Scientist: The target is a sulfurtransferase from Alphaproteobacteria.

Target sequence: MSLIYADDLAPDAALKCLLEDSSTYLIDVRTKAETIFVGVPQLSNLENGVDLSEKYCLIEWQLFPSMQTNDSFIDELSARLDKWRSHDGVEAADRVLLFLCRSGVRSAYAADVATKMGCNKSYNISGGFEGDVNDGGHRSHLSGWKFTGLPWSQ

Starting binder: SKEMKLFKRLVKILFKKMKKMIKKGVSAEEIVDVVKKDLKKESLRLQMNVIMQLVVELQEDPEVDREVYREILKLFDAEEDELEARANQ

This is the structural model for those sequences.
Amino acid sequence: MSLIYADDLAPDAALKCLLEDSSTYLIDVRTKAETIFVGVPQLSNLENGVDLSEKYCLIEWQLFPSMQTNDSFIDELSARLDKWRSHDGVEAADRVLLFLCRSGVRSAYAADVATKMGCNKSYNISGGFEGDVNDGGHRSHLSGWKFTGLPWSQ
Amino acid sequence: SKEMKLFKRLVKILFKKMKKMIKKGVSAEEIVDVVKKDLKKESLRLQMNVIMQLVVELQEDPEVDREVYREILKLFDAEEDELEARANQ
Repeated sequence: MSLIYADDLAPDAALKCLLEDSSTYLIDVRTKAETIFVGVPQLSNLENGVDLSEKYCLIEWQLFPSMQTNDSFIDELSARLDKWRSHDGVEAADRVLLFLCRSGVRSAYAADVATKMGCNKSYNISGGFEGDVNDGGHRSHLSGWKFTGLPWSQ
Repeated sequence: SKEMKLFKRLVKILFKKMKKMIKKGVSAEEIVDVVKKDLKKESLRLQMNVIMQLVVELQEDPEVDREVYREILKLFDAEEDELEARANQ
């Protein structure tokens, strides 16, 4: 079965969406360990003093170290959607969600699940945070948030 | 599974040990050396997994001093890189 979600977006297009639409959220679906050891998108101290750090959240798609699917993913996303709607009044069908993982695989599955929950504007960030492994066994040389040169921190 | 059960036990035991050492004012370098010694006999993958999870546990624990956490993270980040290089040989 093919995955169903709005589209893949390049990392720079995803950042542009965050900058232009105040109701958009970036959902990192990596493990907590990955965020610590690899880093996260830096959404604070952007150009002109823009701070979008509250638009980032972590909802793990798979659990470290077994990498079993997180059975609570839907419940966690639903709780975030309820909180966000209470804040800005935007319904799930009208909210843009940008899903990010390591290379774009886990986040595609997460975007599909969100779409099935009624989040019709769910996007997968192509290449993820680190991108694909090159011929030398190293990431961030072909694709991803880091390769694109977008701000990130550890 | 047997590996998961061992992982969980090691994380639990070592995190408790680390917290005791932190409370006693033991240096981050010495704390990391003790953990590395206690994990030395385990597979490289288990060592990496336990170290990574210990950092997660330390970050999430409000009782852990943030400067001590950052010192430990720096040392464990270096150790994880070394173990990863060895595991890929």

Colleague: All structures and binding effects here are computed, not measured.

Scientist: In the binder's fourth helix, Asp77 rests against target Phe37. Does Asp77 to Leu damage the interface?

Colleague: No, binding likely holds. Leucine also meets Phe37, and binder Glu60 gains a salt bridge to target Lys32, but with no clear benefit. The starting design remains our reference.

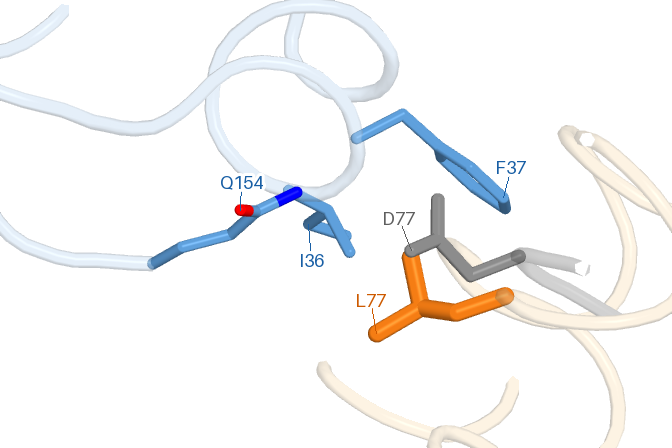
Asp77 to Leu beside target Ile36, Phe37 and Gln154, with the old side chain gray, the new one orange and target residues blue. Throughout, dashed lines are the polar contacts of just the one model drawn; only those that persist from model to model count as bonds in the text.

Scientist: Gln59, in the binder's third helix, hydrogen-bonds to target Lys32 and touches Ile36. What does Gln59 to His do to the complex?

Colleague: It's predicted to strengthen it greatly, so this becomes the reference. Histidine gives up the hydrogen bond but keeps Ile36. Other contacts rearrange, with binder Met52 reaching target Glu34 and binder Gln53 reaching target Phe64. The flat ring may seat the helix better.

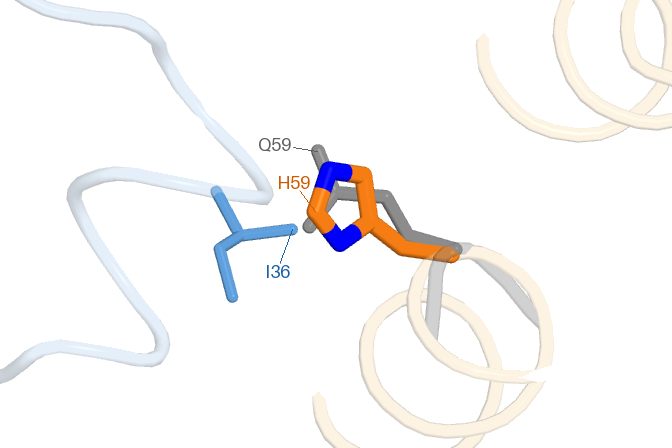
Gln59 to His near target Ile36, with the old binder overlaid on the new pose.

Scientist: With that histidine against target Ile36, what's the verdict on His59 to Val?

Colleague: Very unfavourable in the prediction, so histidine stays. No reliable binding arrangement emerges, which leaves no contacts to interpret. Hydrophobicity alone apparently isn't enough here.

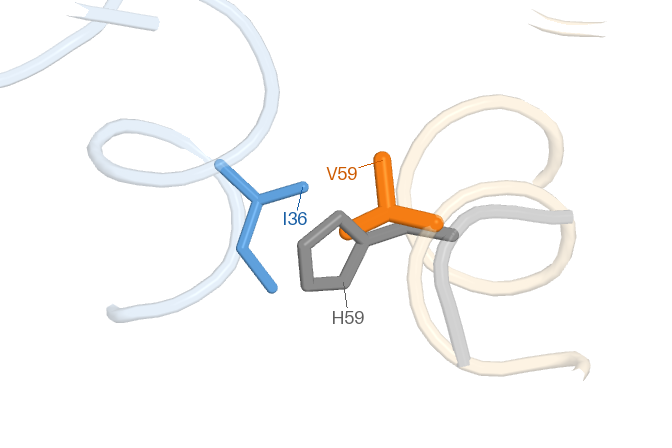
His59 to Val near target Ile36, with the variant overlaid on the earlier pose.

Scientist: The binder's terminal Gln89 hydrogen-bonds to the backbone of target Asp135. Does Gln89 to Arg hurt?

Colleague: No, predicted binding is about the same, and we keep glutamine. Arginine bonds to the backbone of target Gly136 instead, seemingly an even trade.

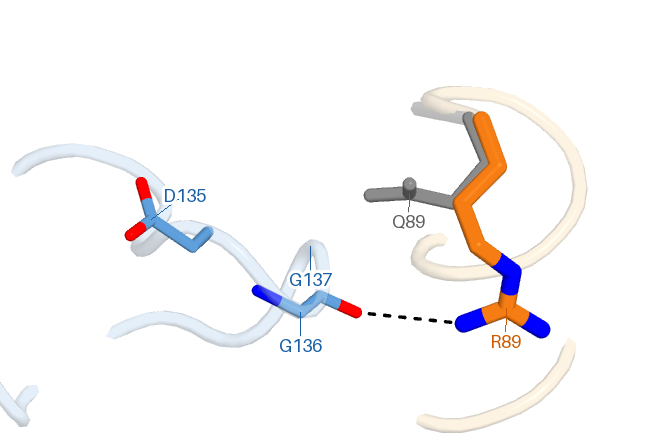
Gln89 to Arg beside target Asp135, Gly136 and Gly137.

Scientist: Back to the histidine touching target Ile36. How does His59 to Lys affect binding strength?

Colleague: It's expected to weaken it sharply, so the reference stands. Lysine still touches Ile36, but the contacts gained by binder Met52 and Gln53 disappear. Since glutamine, valine and lysine all trail histidine, the ring's shape probably matters.

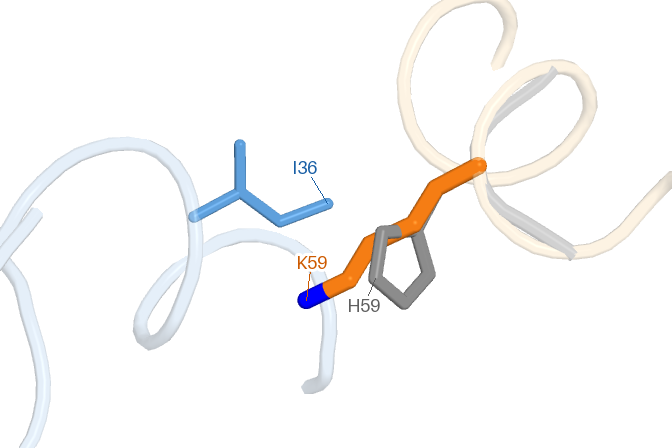
His59 to Lys near target Ile36, with the old binder overlaid on the new pose.

Scientist: Met52, in the binder's third helix, nestles among target Ala33, Glu34, Phe37 and Phe64. Your verdict on Met52 to Leu?

Colleague: Unfavourable, with much weaker predicted binding, so methionine stays. Leucine keeps only the phenylalanines, and binder Glu80 loses its salt bridge to target Arg102. A longer, unbranched chain probably reaches where leucine can't.

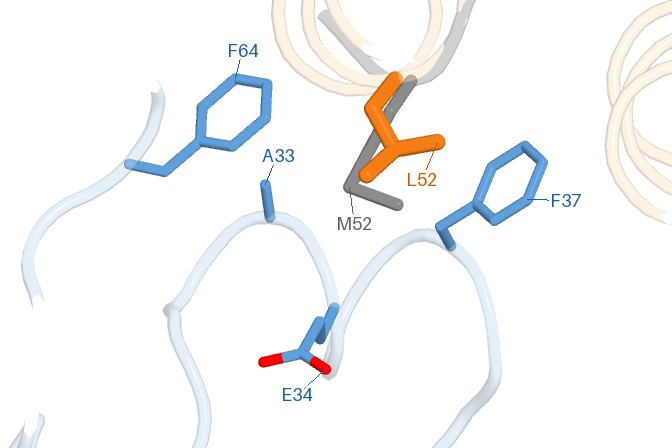
Met52 to Leu among target Ala33, Glu34, Phe37 and Phe64.

Scientist: Besides pairing with target Arg102, that fourth-helix glutamate touches target Phe37. Does Glu80 to Tyr harm the interface?

Colleague: No, it likely benefits binding, and the reference takes it on. Tyrosine retains the Phe37 contact without the salt bridge. An aromatic neighbour for that ring may be worth more than the charge pair.

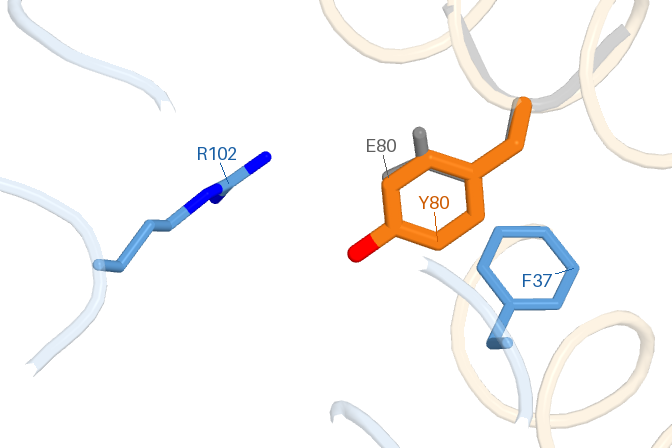
Glu80 to Tyr beside target Phe37 and Arg102.

Scientist: One turn along, binder Glu84 forms salt bridges with target Arg102 and Arg139. What does Glu84 to Asp do?

Colleague: It strengthens the modelled complex and is carried forward. Aspartate keeps the salt bridges, while binder Asn88 gains contact with target Gly137. The shorter acid may let the helix settle closer.

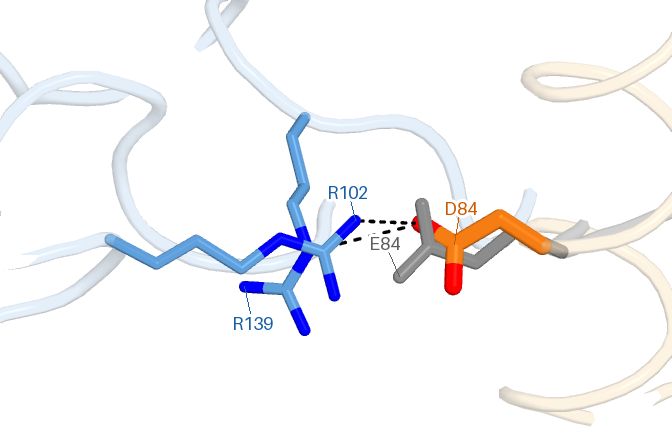
Glu84 to Asp with target Arg102 and Arg139.

Scientist: Next door, binder Ala85 lies against Gly137 and His138 in a target loop. What's the verdict on Ala85 to Glu?

Colleague: Predicted binding is far weaker, so alanine stays. Glutamate touches only Gly137. Binder Asp81 loses its hydrogen bond to His138, and binder Asn88 loses both its bond to Gly137's backbone and its contact with target Val133. I suspect crowding.

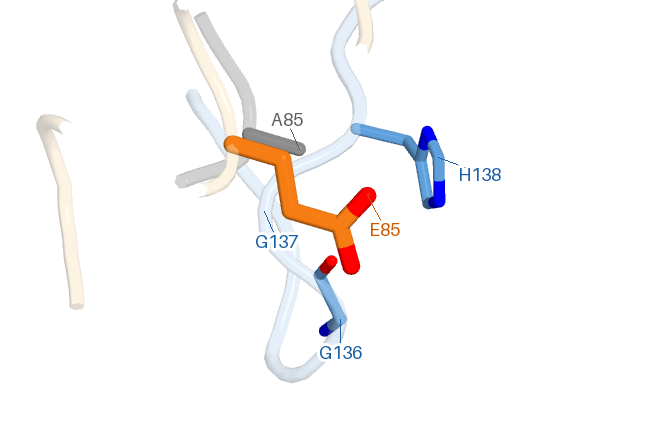
Ala85 to Glu beside target Gly136, Gly137 and His138.

Scientist: Leu73, in the binder's fourth helix, contacts target Phe37 and Gln154. Is Leu73 to Ile damaging?

Colleague: Yes, binding likely suffers badly, and we keep leucine. Isoleucine makes no lasting target contact, and binder Ile51 loses Phe37 too. Branching next to the backbone probably gives a poorer fit.

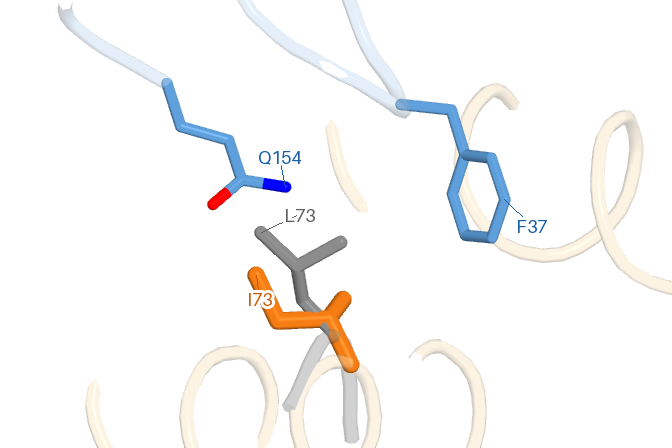
Leu73 to Ile near target Phe37 and Gln154.

Scientist: Binder Asp81 hydrogen-bonds to target His138. What does Asp81 to Pro do to the complex's strength?

Colleague: It's predicted to weaken it greatly, so aspartate stays. Proline has no stable target contact, and the binder shifts, with its Phe7, Ile51 and Met52 slipping off target Phe64, Phe37 and Ala33, respectively. Besides removing the bond, proline may distort the helix.

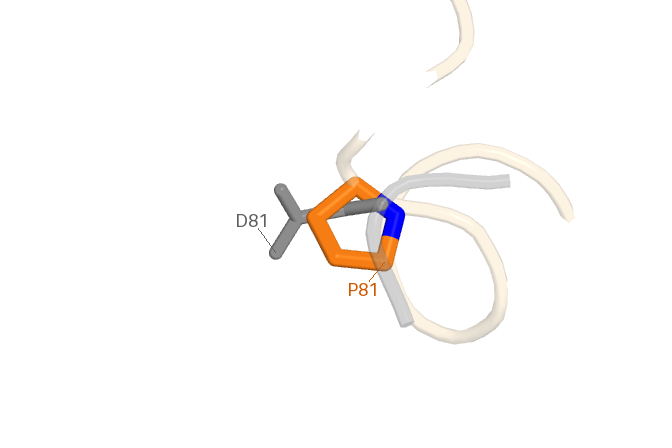
Asp81 to Pro, with the old binder overlaid on the new pose and no target residue close enough to draw.

Scientist: In the reference, binder Asp77 only grazes target Phe37 and Gln154. Your verdict on Asp77 to Gly?

Colleague: Neutral. Predicted binding hardly changes, and the reference stands. Glycine just brushes Phe37, and binder Asp81 loses its bond to target His138. With leucine also neutral earlier, this side chain seems to contribute little.

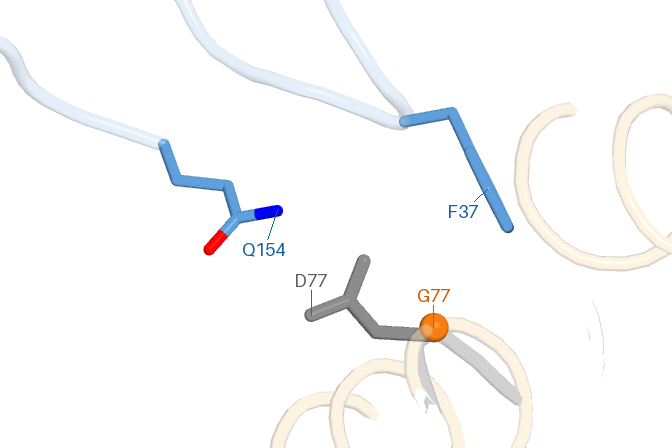
Asp77 to Gly near target Phe37 and Gln154.

Scientist: Binder Tyr80 leans on target Phe37. Would Tyr80 to Asp damage the interface?

Colleague: Yes, likely severely, so tyrosine stays. Aspartate still touches Phe37 but doesn't restore glutamate's salt bridge, and binder Asp81 and Asn88 lose their hydrogen bonds to the target loop. Both acids trail tyrosine, suggesting that Phe37 prefers a broad ring beside it.

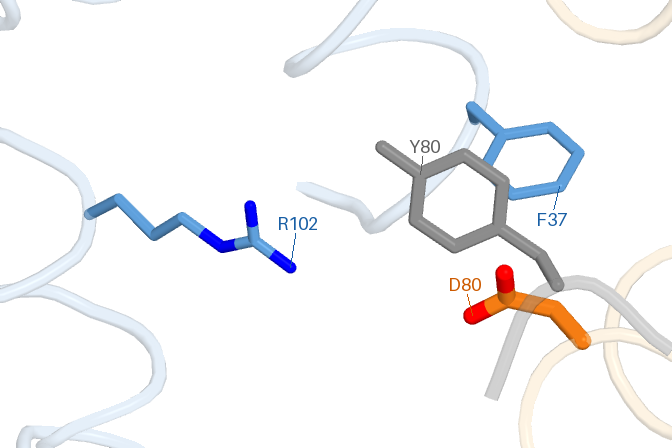
Tyr80 to Asp beside target Phe37 and Arg102.

Scientist: Glu60, in the binder's third helix, only skims target Ile36. What does Glu60 to Phe do to binding?

Colleague: Nothing notable in the prediction, so we keep glutamate. Phenylalanine does settle against Ile36, but the position may be too peripheral for that to matter.

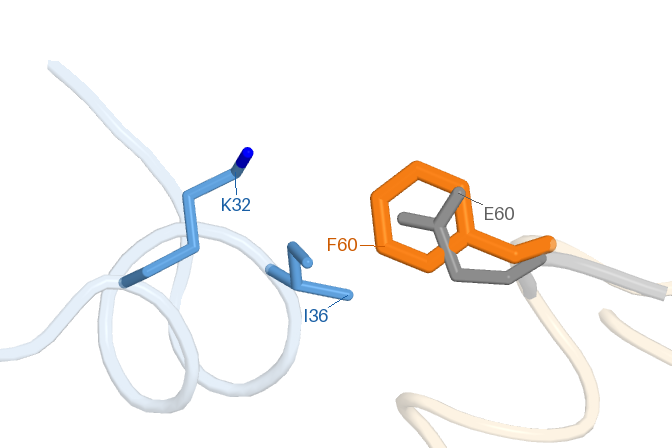
Glu60 to Phe near target Lys32 and Ile36.

Scientist: Returning to the alanine against target Gly137 and His138, what's the verdict on Ala85 to Met?

Colleague: Strongly unfavourable for modelled binding, so alanine remains. Methionine touches both, yet binder Asp81 and Asn88 again lose their hydrogen bonds. Charged and neutral replacements cause similar losses, which points to size.

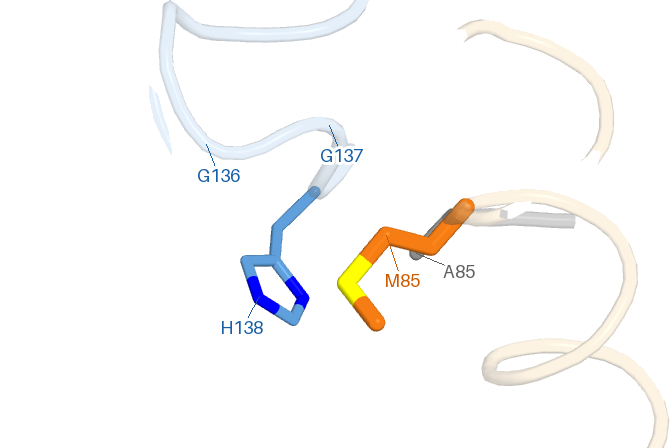
Ala85 to Met beside target Gly136, Gly137 and His138.

Scientist: Met4, in the binder's first helix, touches target Pro65 and Ser66. Does Met4 to Phe hurt?

Colleague: No, binding likely holds, though methionine is retained. Phenylalanine touches only Pro65, and binder Asn49 loses contact with that proline. This edge seems forgiving.

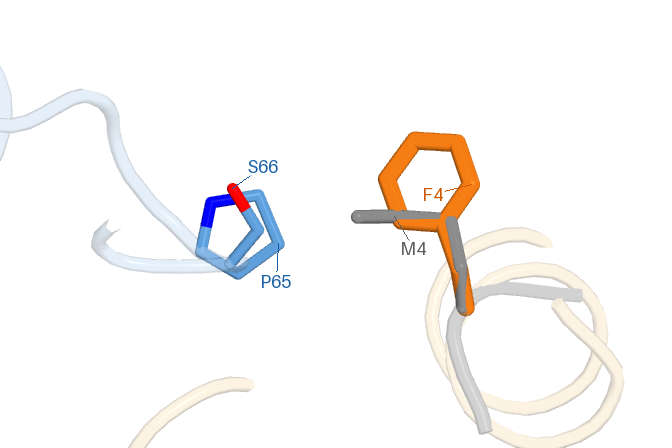
Met4 to Phe beside target Pro65 and Ser66.

Scientist: Which design comes out best overall?

Colleague: The one carrying the mutations Gln59 to His, Glu80 to Tyr and Glu84 to Asp. It's predicted to bind far better than the start, with a confidently modelled interface.

Its sequence: SKEMKLFKRLVKILFKKMKKMIKKGVSAEEIVDVVKKDLKKESLRLQMNVIMQLVVELHEDPEVDREVYREILKLFDAEYDELDARANQ

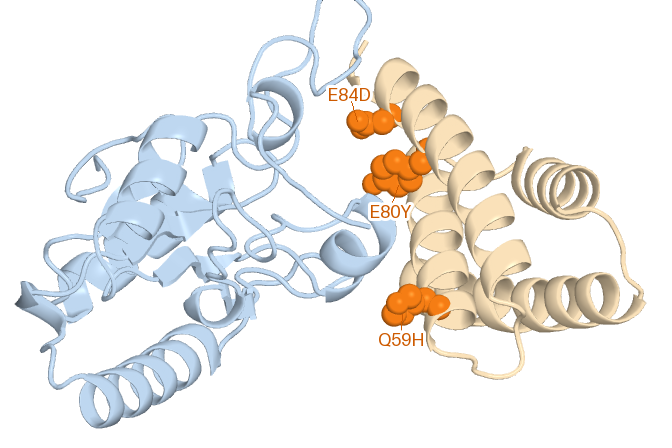
The whole final complex, with the target pale blue, the binder pale orange and side chains that differ from the start as orange spheres.

Scientist: So what does this target want from a binder?

Colleague: The predictions favour close-fitting side chains around target Ile36, Phe37 and Phe64: on the binder, a histidine ring at 59, flexible methionine at 52, leucine at 73 and aromatic tyrosine at 80. Along the target's loop, they favour binder Asp84 pairing with Arg102 and Arg139, a small alanine at 85, and Asp81 and Asn88 placed to hydrogen-bond. Binder positions 4, 60, 77 and 89 tolerate the changes tried.

They disfavour valine or lysine at 59, leucine at 52, isoleucine at 73, a short acid at 80, proline at 81 and bulk at 85.